# A minibinder against an RNA polymerase sigma-70 region 2 domain-containing protein

The starting design was a 94-residue minibinder that laid two strands against a strand of its target, and a helix and an acidic loop across the target's helices. The target sequence came from an RNA polymerase sigma-70 region 2 domain-containing protein of Streptosporangiaceae. All structures and outcomes here reflect a model's predictions, not laboratory measurements.

Target sequence: MEADSRFAEFVAERGDALLRYGYVLAGNPHDAADLVQEALLKLRAAWPRVRLKENPESYARTTMARLHIAAWRLRRREQPACPVGDEMYVIDLSKIE

Starting design: QLLDAGSNTLGIRKTKDGRLTFLARIPLSDIELERIDLAIQIARDFYYALKYEDDEDFDDYDDDDDFNPEGIRWDVIGGNLWMRLDADLLADDQ

The binder's first strand made backbone hydrogen bonds to target Tyr89 and Val90, and its second to target Ile91 and Leu93. On the binder's helix, Leu38, Ile42, Phe46 and Leu50 covered a hydrophobic surface that included target Tyr21, Leu25, Ile69 and Ile91. Binder Asp45, Glu53 and Asp59 formed salt bridges with target Arg61, Arg73 and Arg49, respectively. Each variant was made by swapping residues in the parent, meaning the best binder design up to that point.

Variant 1. Leu10 to Met in the first strand, Phe22 to Leu in the second and Arg35 to Pro in the helix left predicted binding about the same. Met10 lay against target Leu25, whereas Leu10 had bonded to the backbone of target Val90. Leu22 lost a glancing contact with target Ile69, and Pro35 lacked the arginine's hydrogen bonds to target Leu93 and Ile96. The binder shifted and brought its Ile36 and Ile40 onto target Ile91, perhaps offsetting those losses. The parent was kept.

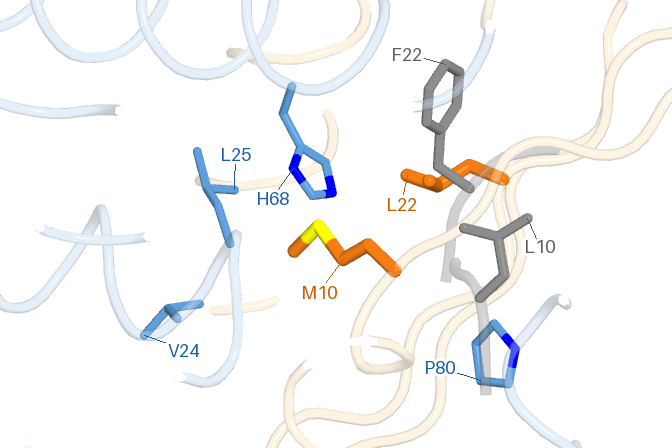
Leu10 to Met and Phe22 to Leu near target Val24, Leu25 and His68, with the old binder laid onto the new pose, old side chains gray, new ones orange and target residues blue. Throughout, dashed lines are the polar contacts of just the one model drawn; the description keeps to bonds found in a majority of the models.

Variant 2. Thr9 to Leu, in the first strand, gave neither a better nor a poorer predicted binder and was set aside. The backbone bond from this position to target Val90 gave way to a light touch on target Ile91, so the larger side chain found little to cover.

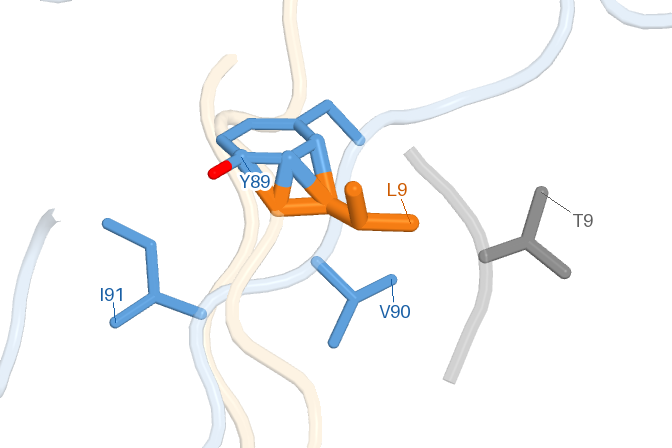
Thr9 to Leu beside target Tyr89, Val90 and Ile91, with the old binder overlaid on the new pose.

Variant 3. Arg35 to Asn, in the helix, made a far better predicted binder and became the parent. The arginine had reached the backbone of target Leu93 and Ile96, while the shorter asparagine only grazed Ile96. The larger change was in the strands: as the pose shifted, binder Leu23 gave up its backbone bond to target Ile91, binder Leu10 took that partner, and binder Asn8 paired with target Leu93. Removing the arginine may have freed the target strand for this new register. Removal alone was apparently no guarantee, since proline here, alongside two other swaps, had brought no gain.

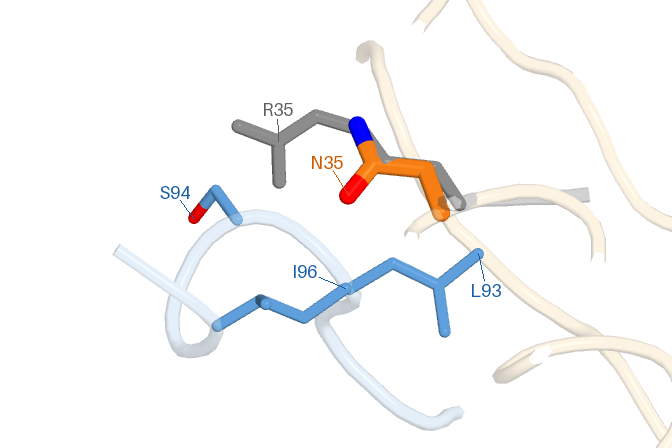
Arg35 to Asn, with target Leu93, Ser94 and Ile96.

Variant 4. With Asn8 to Ser in the first strand, the design was a far poorer predicted binder, and the swap was dropped. Serine kept both the backbone bond and the packing with target Leu93, so the local contacts do not explain the fall. Farther away, binder Leu2, Lys14 and Phe46 came off target Met88, Glu87 and His68, respectively.

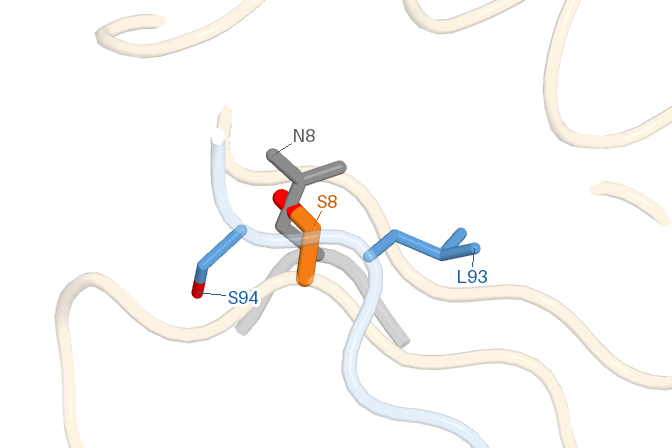
Asn8 to Ser, with target Leu93 and Ser94.

Variant 5. Leu10 to Ala in the first strand, with Glu53 to Lys and Asp59 to Met in the acidic loop, produced a far poorer predicted binder that was discarded. It could not be placed reliably on the target. In the parent, Leu10 had rested on target Leu93, and the two acids had paired with target Arg73 and Arg49. Less hydrophobic surface and a positive charge facing an arginine could both have hurt, but their effects cannot be separated.

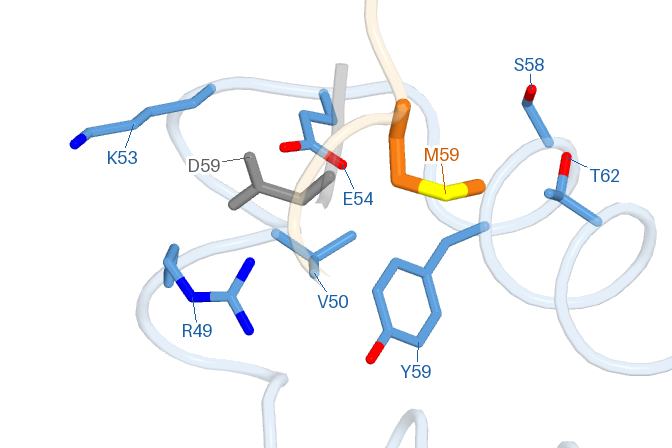
Asp59 to Met, with target residues including Arg49, Ser58 and Tyr59.

Variant 6. Phe46 to Lys in the helix, plus Asp57 to Glu and Asp59 to Ala in the loop, gave a much poorer predicted binder, so the parent stayed. Phe46 had nestled among target Leu25, Ala65, His68, Ile69 and Tyr89. In a different pose, the lysine hydrogen-bonded to His68 and leaned on Ile69. Glu57 lay against target Arg49, but Ala59 could not keep the salt bridge to it. Putting a charge into a largely hydrophobic pocket was a likely cost, although that swap was not tested alone.

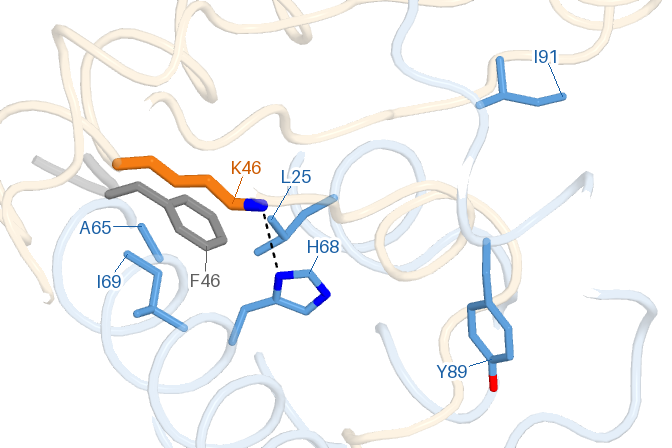
Phe46 to Lys among target Leu25, Ala65, His68, Ile69, Tyr89 and Ile91.

Variant 7. Asp17 to Lys, in the loop after the first strand, resulted in a far poorer predicted binder and was not kept. The aspartate had no steady partner, whereas the lysine packed against target Arg73 and made a backbone hydrogen bond to it. However, the binder moved, and its Asn8 and Leu10 lost their pairing with target Leu93 and Ile91. That pairing was probably worth more than the new contacts.

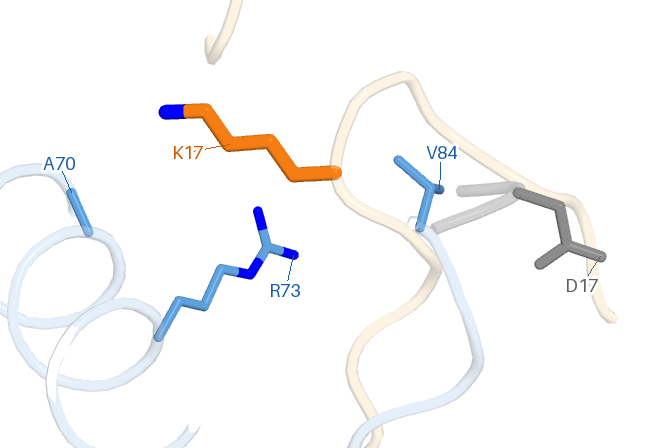
Asp17 to Lys near target Ala70, Arg73 and Val84, with the old binder overlaid on the new pose.

Variant 8. Three helix swaps, Asn35 to Met, Gln41 to Trp and Asp45 to Glu, made a far poorer predicted binder, and none was retained. No dependable pose emerged. In the parent, Gln41 and Asp45 had both held target Arg61, and Asp45 had also hydrogen-bonded to target Tyr21. A bulky ring and a longer acid may have disrupted this polar network, though a role for Met35 cannot be excluded.

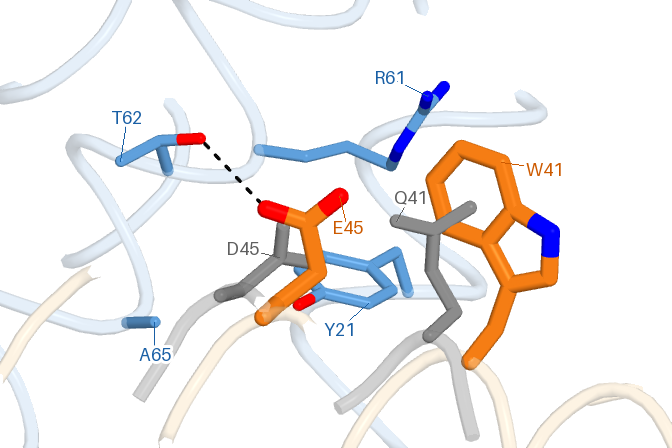
Asp45 to Glu and Gln41 to Trp, with target Tyr21, Arg61, Thr62 and Ala65.

Variant 9. Ile12 to Met in the first strand came with Gln41 to Met and Ile42 to Leu in the helix, and the result was a much poorer predicted binder. Met12 lay on target Trp72 instead of pairing with target Tyr89. Met41 still touched target Arg61 but lacked the glutamine's hydrogen bond. Leu42 kept target Tyr21 while losing Leu25 and Ile91. The pose shifted too, breaking the backbone bond from binder Lys14 to target Glu87. Side-chain shape may therefore have mattered as well as hydrophobicity. The parent stood.

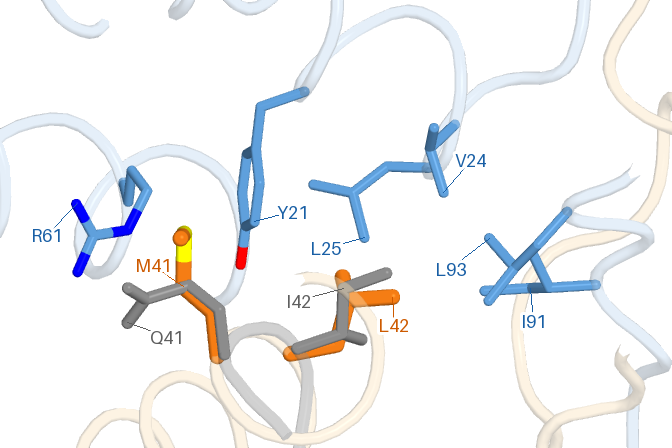
Ile42 to Leu and Gln41 to Met, with target residues including Tyr21, Leu25, Arg61 and Ile91.

Variant 10. Asp59 to Pro, in the acidic loop, left predicted binding essentially unchanged and was not adopted. Proline gave up the salt bridge to target Arg49 and the packing against target Tyr59, merely brushing target Glu54. Neighbouring binder Phe58 settled onto target Tyr59 and Thr62, possibly compensating. The salt bridge thus looked dispensable, which suggests that its loss alone did not account for variants 5 and 6.

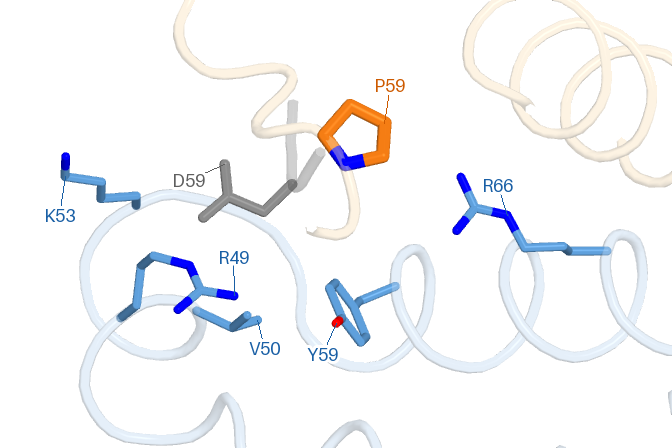
Asp59 to Pro, with target residues including Arg49, Tyr59 and Arg66.

Variant 11. Combining Asn8 to Asp in the first strand, Arg44 to Asp in the helix and Glu53 to Tyr in the loop gave a far poorer predicted binder, which was dropped. Its position on the target was uncertain. The original residues had paired with target Leu93, hydrogen-bonded to target Ser58 and formed a salt bridge with target Arg73, respectively. Replacing Arg44 might have eased repulsion from nearby target Arg61, but any such benefit was outweighed, and no single swap can be blamed.

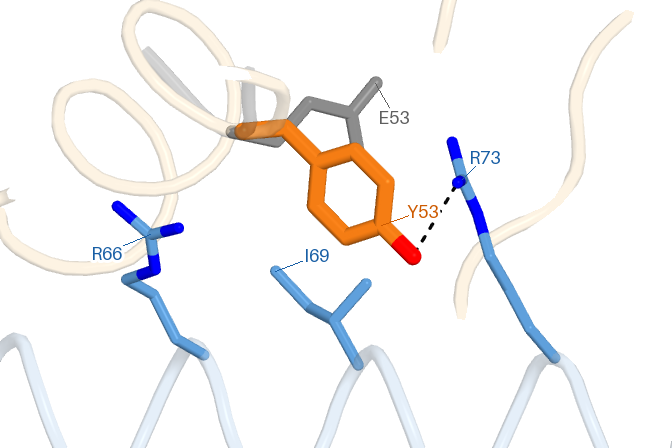
Glu53 to Tyr, with target Arg66, Ile69 and Arg73.

Variant 12. Thr9 to Val, in the first strand, yielded a predicted binder on a par with the parent, which remained in place. Both side chains only skimmed target Ile91 and Leu93. Valine has nearly the shape of threonine, and the hydroxyl apparently contributed little.

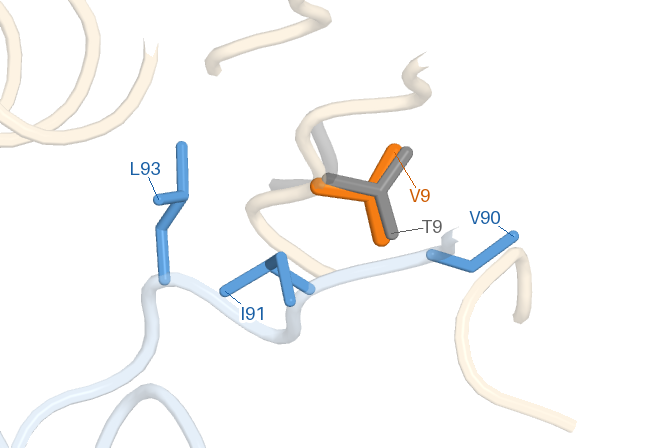
Thr9 to Val beside target Val90, Ile91 and Leu93.

Variant 13. Gly11 to Gln in the first strand, Leu50 to Phe in the helix and Phe58 to Met in the loop made a better predicted binder, and all three were carried forward. Gln11 made only slight contact with the target strand. Phe50 kept the leucine's contact with target Ile69 and also reached target Tyr89. Met58 packed against target Tyr59 and Arg66, which the phenylalanine had just grazed, and made a backbone hydrogen bond to target Arg49. Nearby, binder Tyr61 gained hydrogen bonds to target Ser58 and Thr62. Broader aromatic packing and a better-seated loop are both plausible causes, but the gain belongs to the set.

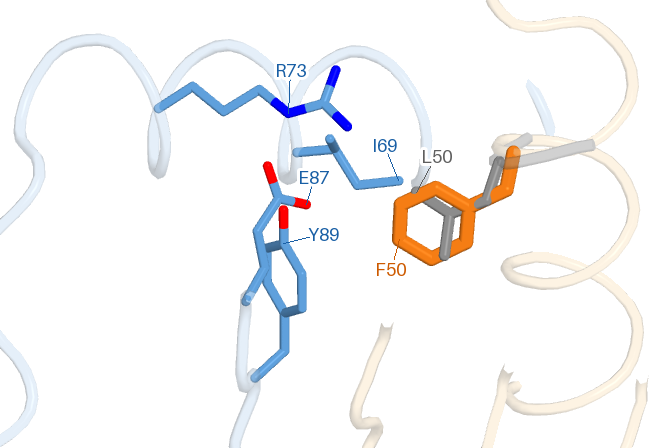
Leu50 to Phe, with target Ile69, Arg73, Glu87 and Tyr89.

Variant 14. After Asp63 to Pro in the acidic loop, predicted binding was about level with the new parent's, and the swap was left out. It removed an acid from beside target Glu54, but also a hydrogen bond to target Ser58, and these effects may have cancelled. Binder Glu53 lost its salt bridge to target Arg73 while gaining a backbone hydrogen bond to target Arg66.

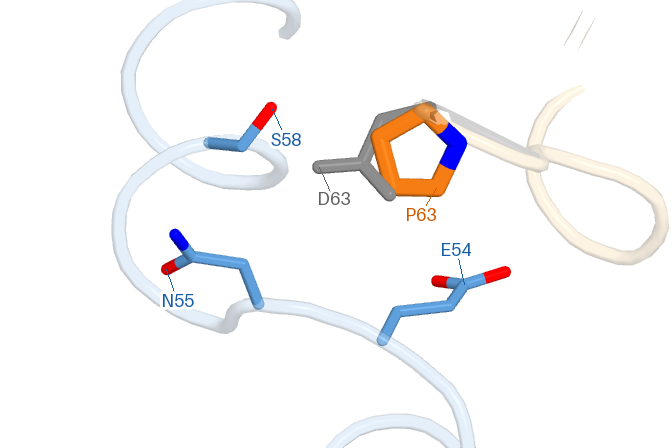
Asp63 to Pro near target Glu54, Asn55 and Ser58.

Variant 15. Asn8 to Ser, repeated in this parent's first strand, gave a comparable predicted binder and was not taken up. Serine again preserved the backbone bond and packing with target Leu93, and here it made a backbone hydrogen bond to target Ser94. The contrast with variant 4 suggests that the cost of a swap depended on the rest of the binder.

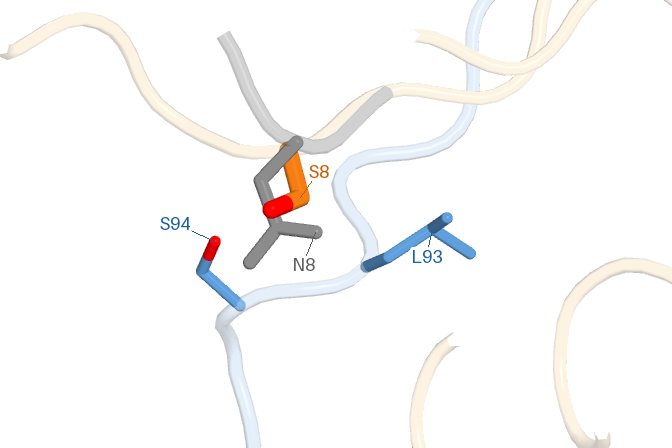
Asn8 to Ser beside target Leu93 and Ser94.

Variant 16. Thr9 to Leu and Ile12 to His in the first strand, together with Phe50 to Ser in the helix, produced a poorer predicted binder, so the parent was retained. None of the new residues held a steady contact, whereas their predecessors had covered target Val90, Tyr89 and Ile69. The binder shifted, and its Asn8 and Leu10 lost their backbone pairing. Leu9 had been tolerated in the starting design, which points toward the other two swaps, although that was in another register.

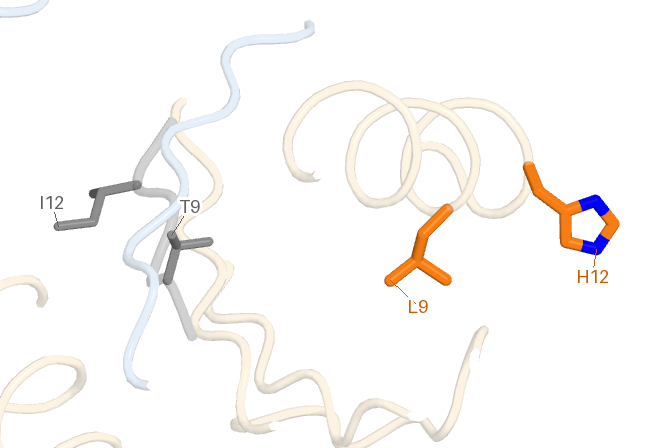
Ile12 to His and Thr9 to Leu, with the old binder overlaid on the new pose and no target residue near enough to draw.

Variant 17. Thr9 to Val, tried again in the first strand, made no appreciable difference to predicted binding, and threonine stayed. Either residue rested on target Val90, consistent with their similar branched shapes.

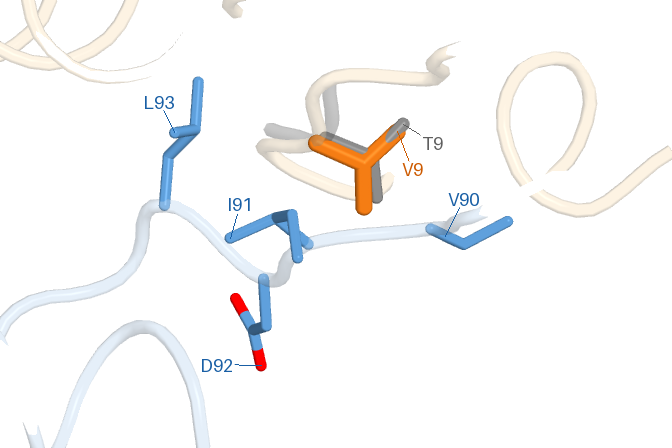
Thr9 to Val, with target Val90, Ile91, Asp92 and Leu93.

The best design overall was variant 13, a far better predicted binder than the start, with a confidently modelled interface. It carried Arg35 to Asn, Gly11 to Gln, Leu50 to Phe and Phe58 to Met.

Final design: QLLDAGSNTLQIRKTKDGRLTFLARIPLSDIELENIDLAIQIARDFYYAFKYEDDEDMDDYDDDDDFNPEGIRWDVIGGNLWMRLDADLLADDQ

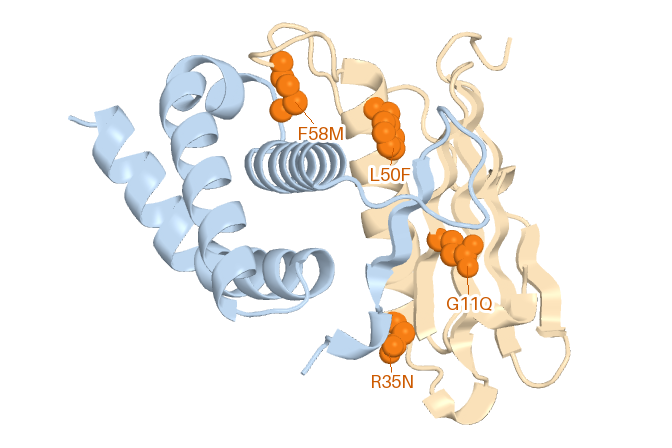
The whole final complex, with the target pale blue, the binder pale orange and side chains that differ from the start as orange spheres.

Against this target, the predictions favored a first strand whose residues 8, 10, 12 and 14 paired, backbone to backbone, with target Leu93, Ile91, Tyr89 and Glu87. That register appeared when a short asparagine replaced arginine at binder position 35, and it laid the binder's hydrophobic Leu10 and Ile12 on target Leu93 and Tyr89. On the binder's helix, the favored design used aliphatic Leu38 and Ile42 and aromatic Phe46 and Phe50 to cover the hydrophobic surface shared by the target's helices and strand. Polar binder Gln41 and acidic Asp45 met target Arg61, while loop residues Met58 and Tyr61 sat against target Tyr59.

The predictions disfavored changes that pulled the strand out of register, even when they added contacts elsewhere. They also went against combinations that put a charge at binder position 46, reshaped positions 41, 42 and 45, or stripped hydrophobic side chains from positions 10, 12 and 50. There was more latitude at binder positions 9, 59 and 63, and the loop's salt bridges to target Arg49 and Arg73 could each be lost with little change in predicted binding.